The binder covered a largely hydrophobic stretch of β-sheet on its target, a cupin domain-containing protein from Actinomycetes, together with the target's N-terminus and the loops beside the sheet. All structures and binding outcomes described here were computed, not measured.

Target sequence: MLTLEPGEFVSEHYHPYSEEFLCVIRGELTVLADGTPVRLSPGEALHIPIDVRHRVENTGDAQAMVVFHLSPLAPRPDLGHVDTEPQPNPAEPSLNVGEKR

Starting minibinder, 73 residues: GYTKVTEEEKELAIDIIEKFFKESINNENSAFVLDFDEDGNGLFVEFSYDEDGDIEYEYKEYTAEEVQKQYLA

The predicted pose of the binder on its target:
Amino acid sequence: MLTLEPGEFVSEHYHPYSEEFLCVIRGELTVLADGTPVRLSPGEALHIPIDVRHRVENTGDAQAMVVFHLSPLAPRPDLGHVDTEPQPNPAEPSLNVGEKR
Amino acid sequence: GYTKVTEEEKELAIDIIEKFFKESINNENSAFVLDFDEDGNGLFVEFSYDEDGDIEYEYKEYTAEEVQKQYLA
């Protein structure tokens, strides 16, 4: 599971091997997927097809917790995630899932 | 320990992910992180189909270094 503080985000990327499902457990998230903003409340889920660009942001005012699922796995972890935007200014937190900050 | 996520939340997450695994088009295997400890080590669940076509899963633990190299959202 991933936690995001208010204003934190996972920068735009896609998965060349996997489709993704995600579900919000706590808080609120906004997912920009293929140009469409989708707001998710607790218990709501989103399916993101293979190769679809997406960006996940906590647009709420409390900590968000999200379950995400990638299937199938890439042959190697470094092939499973392709960034499509520059990392944000280091003074503003950004998260990439699977990286510690 | 793996205490940032409650046991009830972990059970809910596993139930949700089982549904996602069934609904995935290319679903020969999958993994998701269930929780992290204080050092950034990860508790994962890995799903696959067994020889009879039934879903199985197991818990796996990965070190913080392995998490950084293996699983991204």
């Amino acid at each position: 599971m991933l936690t995001l503080e208010p204003g934190e985000f996972v920068s735009e990327h896609y998965h060349p091997y996997s489709e993704e499902f995600l579900c919000v457990i706590r808080g609120e998230l906004t997912v920009l997927a293929d140009g469409t903003p989708v707001r998710l409340s607790p218990g709501e889920a989103l399916h993101i097809p293979i190769d679809v660009r997406h960006r996940v942001e906590n647009t709420g005012d409390a900590q968000a917790m999200v379950v995400f699922h990638l299937s199938p796995l890439a042959p190697r972890p470094d092939l499973g995630h392709v960034d499509t935007e520059p990392q944000p200014n280091p003074a503003e937190p950004s998260l990439n899932v699977g990286e510690k900050r | 320990g793996y205490t940032k996520v409650t046991e009830e939340e972990k059970e809910l997450a596993i139930d949700i992910i089982e549904k996602f695994f069934k609904e995935s088009i290319n679903n020969e295997n999958s993994a998701f992180v269930l929780d992290f400890d204080e050092d950034g080590n990860g508790l994962f669940v890995e799903f696959s189909y067994d020889e009879d076509g039934d879903i199985e899963y197991e818990y796996k633990e990965y070190t913080a270094e392995e998490v950084q190299k293996q699983y991204l959202a």

The binder's first helix lay across target Ile25, Val67 and His69, its first strand met target Met1 and Phe68, and its tail reached toward target His13. Substitutions always refer to the binder, and each set was made on the running best.

## Design 1: F32V and V33D

Introduced into the starting design, F32V and V33D produced a gain in predicted binding. In the first strand, position 32 only grazed the target with either side chain. Asp33 kept the backbone pairing with target Met1 and added hydrogen bonds to the backbone of target Met1, Leu2 and Phe68, while binder Ala31 paired with target Leu70. A better-anchored strand may explain the gain, though neither substitution was tested alone. Both were carried forward.

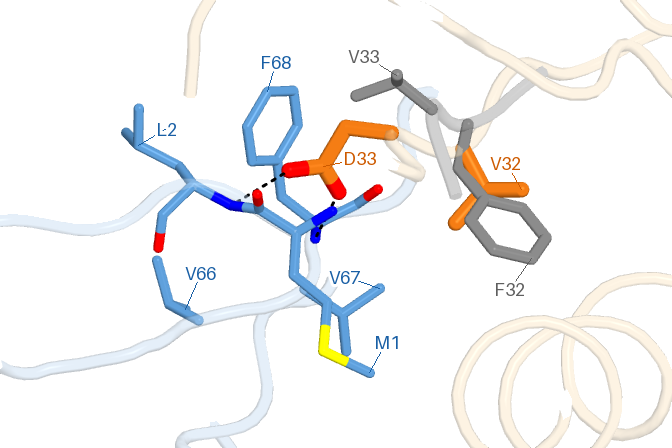
V33D and F32V beside target Met1, Leu2, Val67 and Phe68, with old side chains gray, new ones orange and target residues blue. Only one of the repeated predictions is pictured each time, with dashes for its possible hydrogen bonds; the text follows the consensus of the predictions, so the two can differ.

## Design 2: E46L and A64M

Under E46L and A64M, predicted binding was far worse. Glu46, in the second strand, had only brushed target Leu73, whereas Ala64, in the second helix, had rested against target Pro93 and Ser94. Methionine may have been too long for that spot, but the variant could not be placed reliably enough to tell.

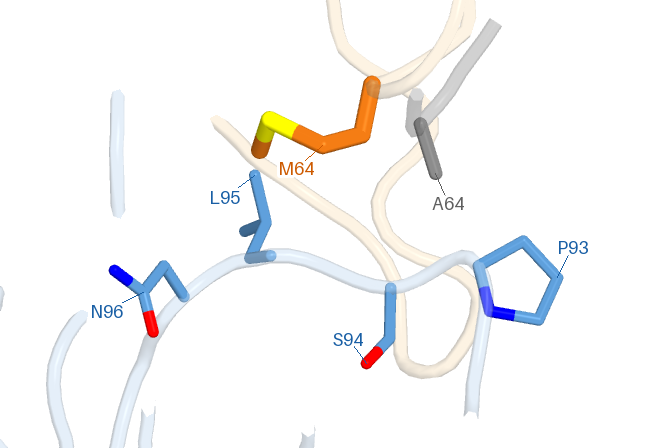
A64M near target Pro93 and Ser94, with the variant laid onto the earlier design's pose.

## Design 3: A31V and Q68I

Compared with the running best, the A31V and Q68I variant was predicted to bind worse. Ala31 had paired with target Leu70 and touched target Leu73, and Gln68, in the second helix, had hydrogen-bonded to the backbone of target Ser94. Isoleucine has no side-chain group for that bond, a plausible cost, although the new arrangement was uncertain.

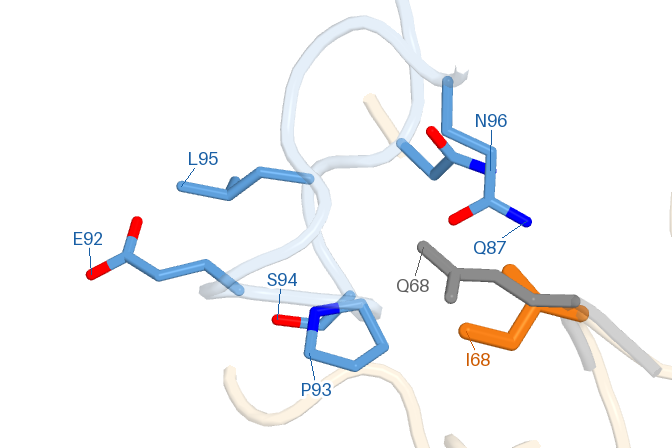
Q68I with target Pro93, Ser94 and Asn96.

## Design 4: E9R, D33N and A73E

The call for E9R, D33N and A73E was that predicted binding went sharply down, with no dependable model of the complex. Glu9, in the first helix, had formed a salt bridge with target Arg26, which arginine would be expected to repel. Asn33 altered a side chain bonded to the target's backbone, and Glu73 put a charge where the terminal alanine had met target Phe68. Any of these could have contributed.

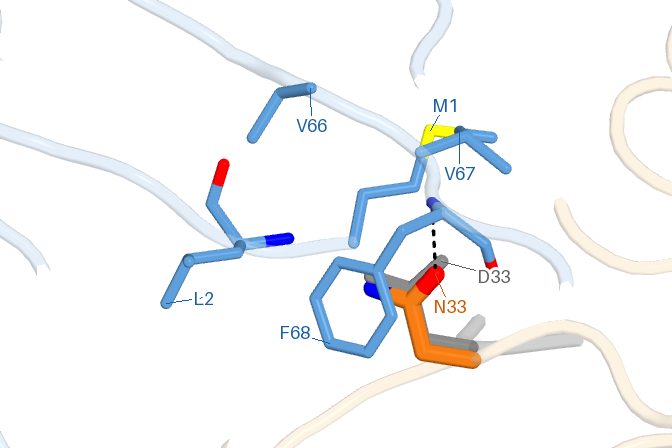
D33N with target Met1, Leu2 and Phe68.

## Design 5: Q70L and A73W

When Q70L and A73W went into the binder, modelled affinity fell. Gln70, in the second helix, had hydrogen-bonded to the backbone of target Ala74 and lain against the surrounding loop; leucine made no lasting contact. Trp73 gave up alanine's backbone bonds to target His13 and His54 and sat on target Leu73 and Pro77. The binder shifted and its Asn29 lost hydrogen bonds, perhaps because tryptophan was too large for the original site.

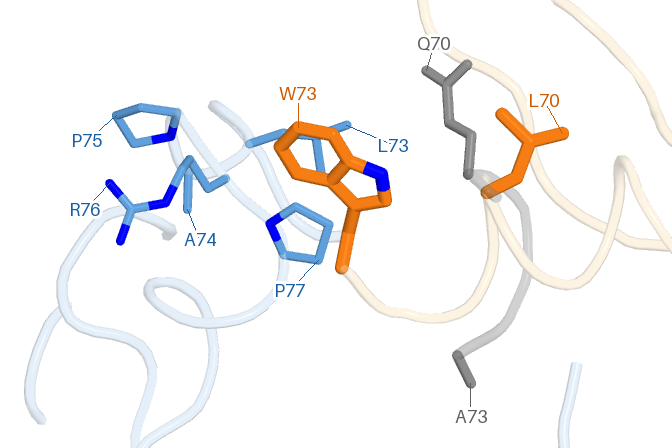
A73W and Q70L near target Leu73, Ala74 and Pro77, with the old binder laid onto the new pose.

## Design 6: A31L, F44V and Q70L

Introduced into the running best, A31L, F44V and Q70L produced a loss in predicted binding. The placement was unresolved, leaving only the old contacts as a guide. Leu31 added bulk beside target Leu73, Val44 removed a second-strand ring that had leaned on target Phe68, and Leu70 again lacked the amide that had reached target Ala74.

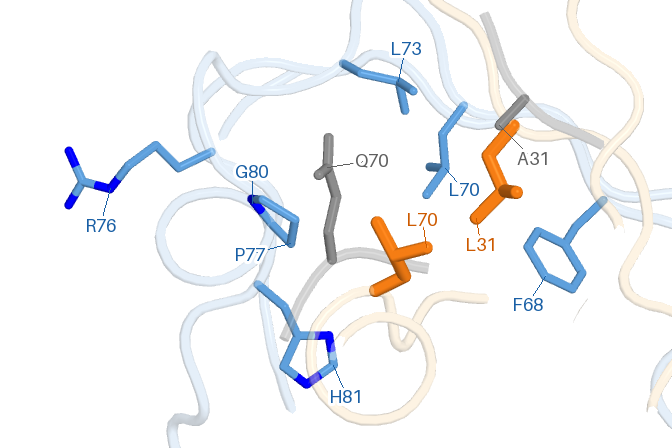
Q70L and A31L with target Leu70, Leu73 and Pro77.

## Design 7: V32M, F44V and Q70H

The V32M, F44V and Q70H variant was set against the running best, and its computed binding was worse. No trustworthy structure emerged. Met32 lengthened a side chain that had hardly met the target. As in the previous design, both Phe44 and Gln70 were gone, hinting that the contact with target Phe68, the bond to target Ala74, or both were useful.

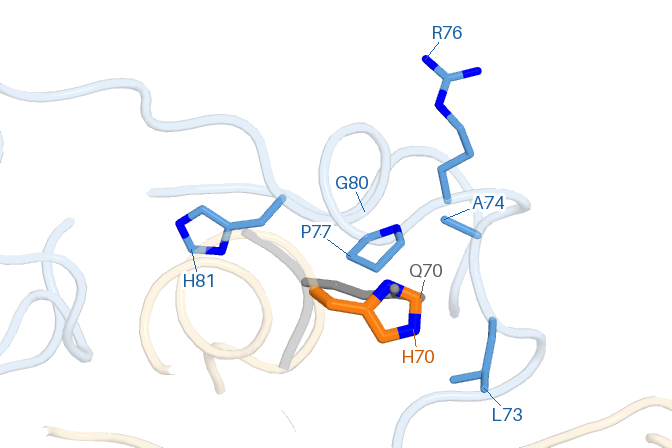
Q70H with target Leu73, Ala74, Pro77 and Gly80.

## Design 8: L34A and Y71R

For L34A and Y71R, the prediction was that binding dropped steeply. Leu34 had paired with target Met1 through its backbone, which alanine could also do, so that contact did not explain the result. In the tail, Tyr71 had lain on target Leu73, a greasy partner probably ill suited to arginine. Where the variant would sit remained unclear.

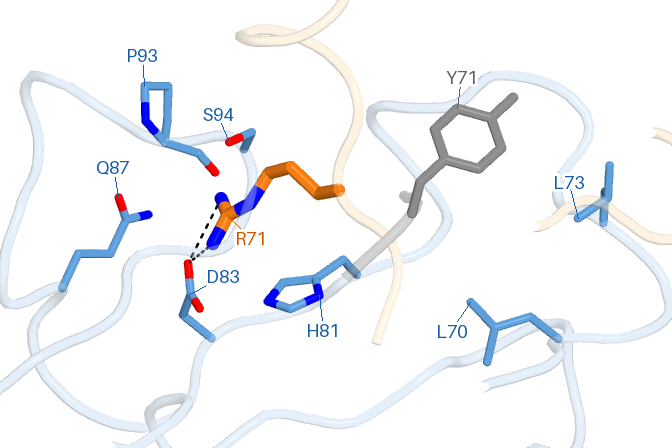
Y71R with target Leu70, Leu73 and His81.

## Design 9: F36L and K69Y

With F36L and K69Y in the binder, expected affinity fell, and the complex was poorly defined. Phe36, in the first strand, had nestled among target Met1, Leu2, Phe68 and Leu95, a space leucine might fill less well. Lys69, in the second helix, had lain against target Asp78, so tyrosine may have forfeited a favorable charge pairing.

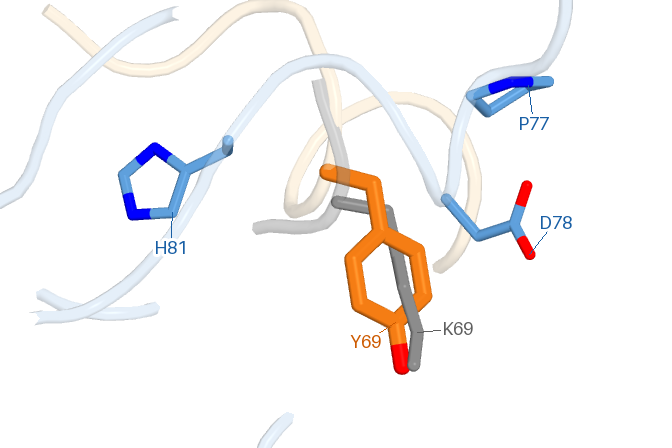
K69Y with target Pro77, Asp78 and His81.

## Design 10: D33Y, D35Y and A64L

Introduced together, D33Y, D35Y and A64L produced a large loss in predicted binding and left no reliable pose. Asp33 had been closely held between target Met1 and Phe68, Asp35 had skimmed target Met1, and Ala64 had abutted target Pro93 and Ser94. Every replacement was larger, so crowding was a reasonable suspicion.

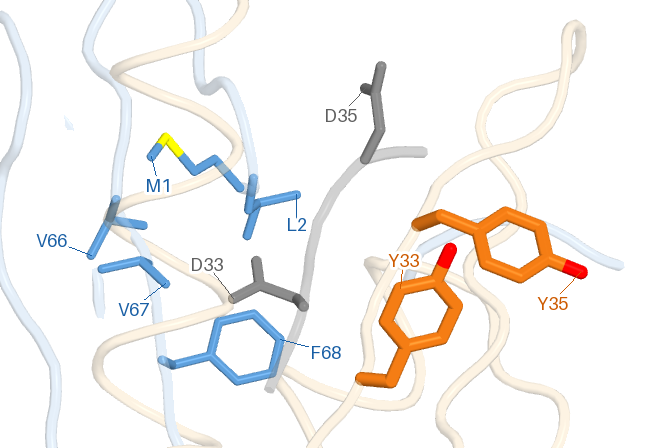
D33Y and D35Y near target Met1, Leu2 and Phe68, with the variant laid onto the earlier design's pose.

## Design 11: I17A, D33V and A73I

Under I17A, D33V and A73I, predicted binding was far better. Ile73 reached target Val10 as well as Phe68, while its backbone bonded to target His13 and His15. Ala17 largely withdrew from target Val67 and His69, and its helix neighbor Ile16 took up the contact with that valine. Position 33 returned to valine, losing the aspartate's hydrogen bonds, which were evidently dispensable here. Fuller hydrophobic packing at the tail and a reseated first helix may both have helped. This became the running best.

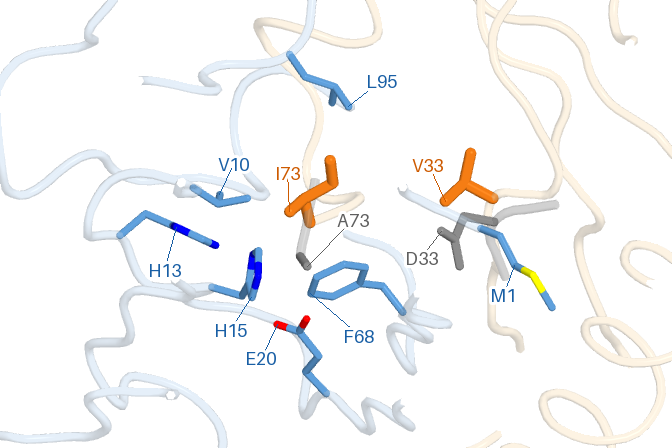
A73I and D33V with target Met1, Val10, His13, His15 and Phe68.

## Design 12: N29M and Y71V

Against the new running best, the N29M and Y71V variant was predicted to bind far worse. Asn29, in the loop after the first helix, had hydrogen-bonded to target Ser71 and Leu73; methionine held only the latter. Val71 touched target Leu70 instead of Leu73, and binder Ile25 lost its backbone bond to target Glu19. A loosened loop and the missing ring were both plausible causes.

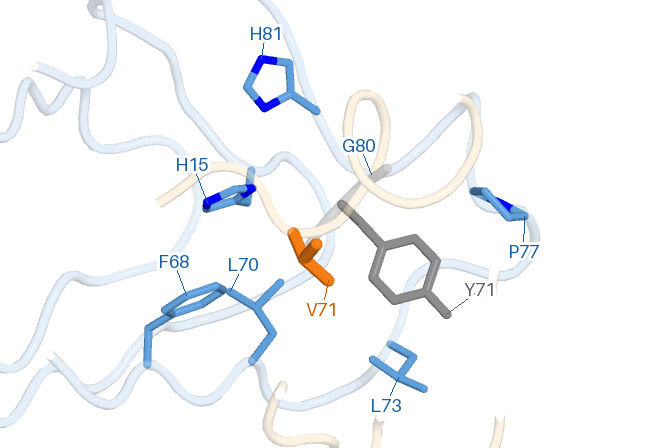
Y71V with target Leu70 and Leu73.

## Design 13: L12M, F20P and E23A

The call for L12M, F20P and E23A, all in the first helix, was that modelled binding went far down. Met12 still met target Ile25, and Ala23 lost only a glancing contact with target Phe21. Pro20 no longer reached target Cys23 and Ala45, and the following binder loop lost backbone bonds to target Glu19 and Ser71. Proline, lacking an amide hydrogen, may also have distorted the helix.

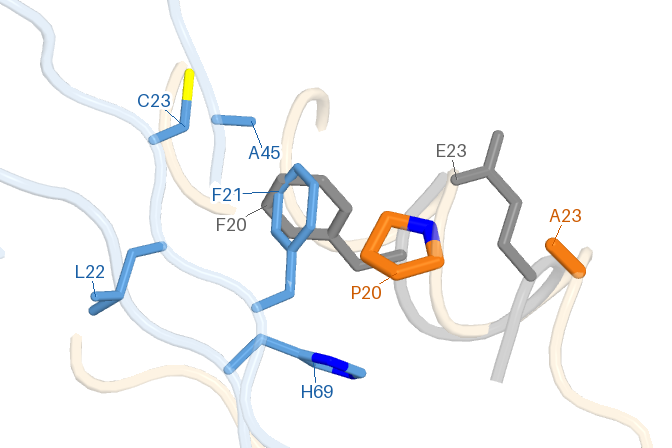
F20P and E23A with target Phe21, Cys23, Ala45 and His69.

## Design 14: I16D and Y71T

When I16D and Y71T were put in, predicted affinity fell heavily, and the binder found no convincing placement. Ile16 had covered target Val67, and Tyr71 had covered target Leu73. Burying a carboxylate at the first site would probably be costly, and threonine offered much less surface at the second.

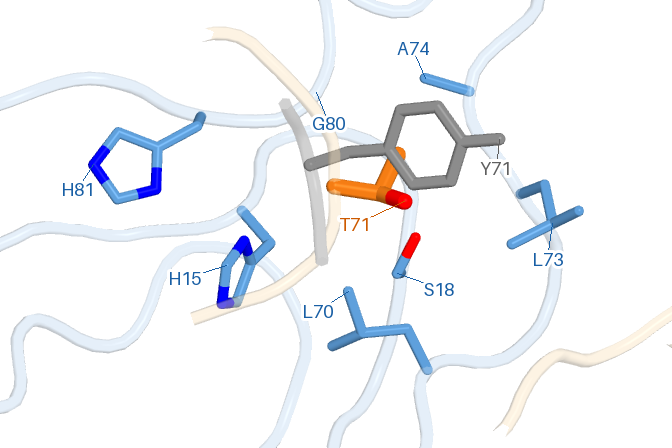
Y71T with target Leu70, Leu73 and Ala74.

## Design 15: I16E, F36W and Q68N

Added to the running best, I16E, F36W and Q68N produced a large loss in computed binding. Glu16 again placed an acid at the position facing target Val67. Trp36 enlarged a ring that had fitted against target Leu2 and Leu95, and Asn68 shortened a side chain bonded to the backbone of target Glu92. Without a dependable structure, these remained only candidate explanations.

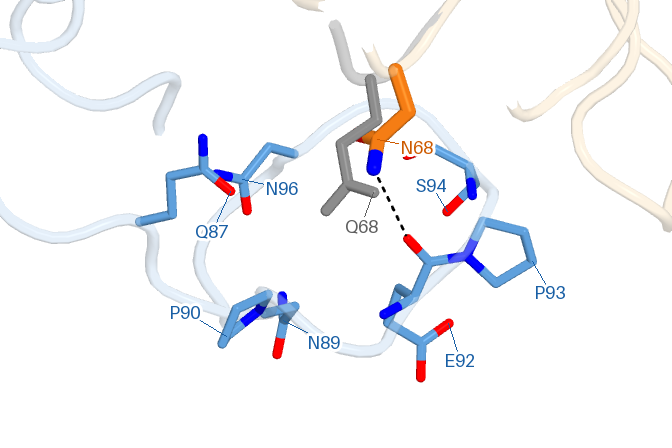
Q68N with target Gln87, Glu92 and Ser94.

## Design 16: F20L, N29H and K69T

Under F20L, N29H and K69T, modelled binding was far worse. Leu20 kept target Phe21 and His69 but, like proline, missed target Cys23 and Ala45. Since leucine suits a helix, this suggested that the ring's reach mattered. His29, like methionine, lost the bond to target Ser71. Thr69 gained hydrogen bonds to the backbone of target Pro77 and His81, apparently too little to compensate.

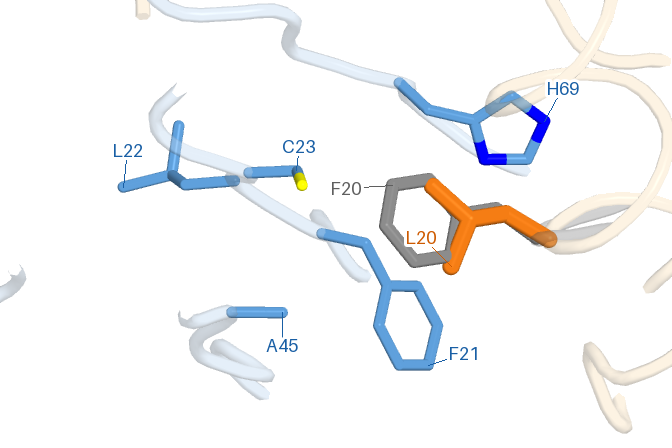
F20L with target Phe21, Cys23, Ala45 and His69.

## Design 17: A17G and Y71F

The A17G and Y71F variant was weighed against the running best, and its predicted binding was better. Phe71 kept the contact with target Leu73 and added target Leu70, so a ring without the hydroxyl may have suited these leucines better. Gly17, like alanine, only brushed target His69. Elsewhere, binder Glu23 settled on target Phe21, binder Val32 met target His69, and binder Asn26 gained a backbone bond to target Glu19. Both substitutions were kept.

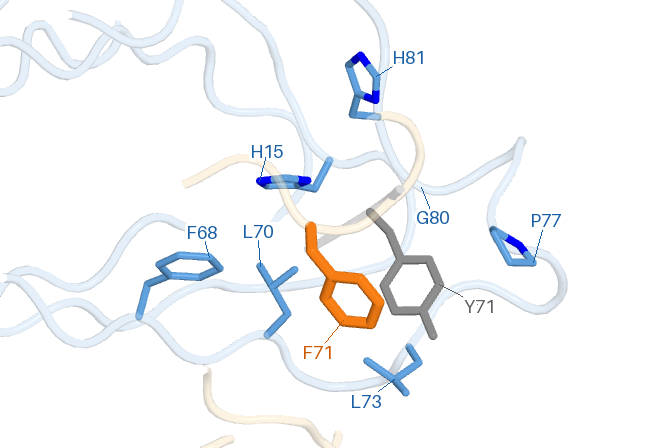
Y71F with target Leu70 and Leu73.

## Design 18: N26V and E66L

For N26V and E66L, the call was a steep drop in predicted binding. Val26 stayed against target Pro72 but lost asparagine's backbone bonds to target Glu19 and Ser71. Asparagine readily adopts turn conformations that valine resists, so the loop's shape may have suffered. In the second helix, Leu66 kept only a marginal contact with target Pro77, where glutamate had packed.

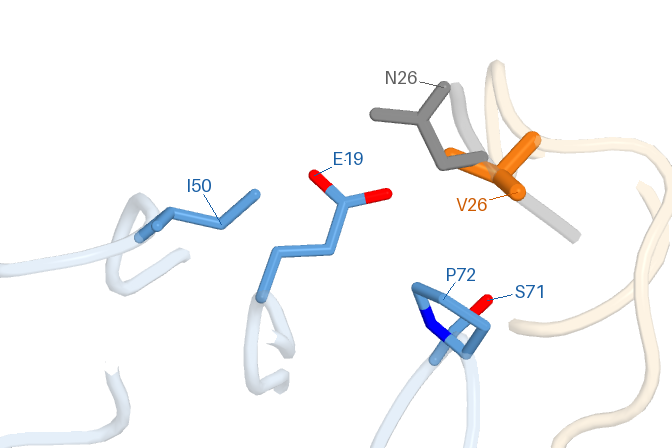
N26V with target Glu19, Ser71 and Pro72.

## The overall best

Design 17 ranked highest, with a confidently modelled interface and far better predicted binding than the start, from which it differed by I17G, F32V, Y71F and A73I.

Final sequence: GYTKVTEEEKELAIDIGEKFFKESINNENSAVVLDFDEDGNGLFVEFSYDEDGDIEYEYKEYTAEEVQKQFLI

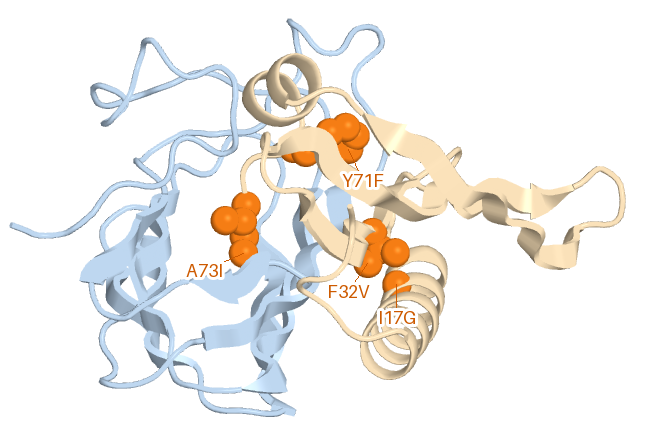
The whole final complex, with the target pale blue, the binder pale orange and side chains that differ from the start as orange spheres.

## What this target wants

Because substitutions always came in groups, these preferences are inferences. Along the binder's first helix, the predictions favored Phe20 over target Phe21, Cys23 and Ala45, a hydrophobic residue at 16 against target Val67, and Glu9 opposite target Arg26, with a small residue at 17. In the following loop they favored asparagine at 26 and 29, preserving backbone bonds to target Glu19 and Ser71.

The first strand paired through its backbone with target Met1, Phe68 and Leu70, and did best with Ala31, Val32, valine or aspartate at 33, and Phe36. In the second helix, the predictions favored a small residue at 64 and hydrogen-bonding glutamines at 68 and 70. At the tail they favored Phe71 on target Leu70 and Leu73, and Ile73 in a hydrophobic pocket lined by target Leu2, Val10, Leu22, Val56, Val66 and Phe68.

The changes to avoid, on these predictions, were charges at binder positions 16, 71 and 73, loss of the ring at 20 or 71, replacement of the asparagines at 26 and 29, extra bulk at 31 or 64, and a residue as large as tyrosine at 33 or tryptophan at 73.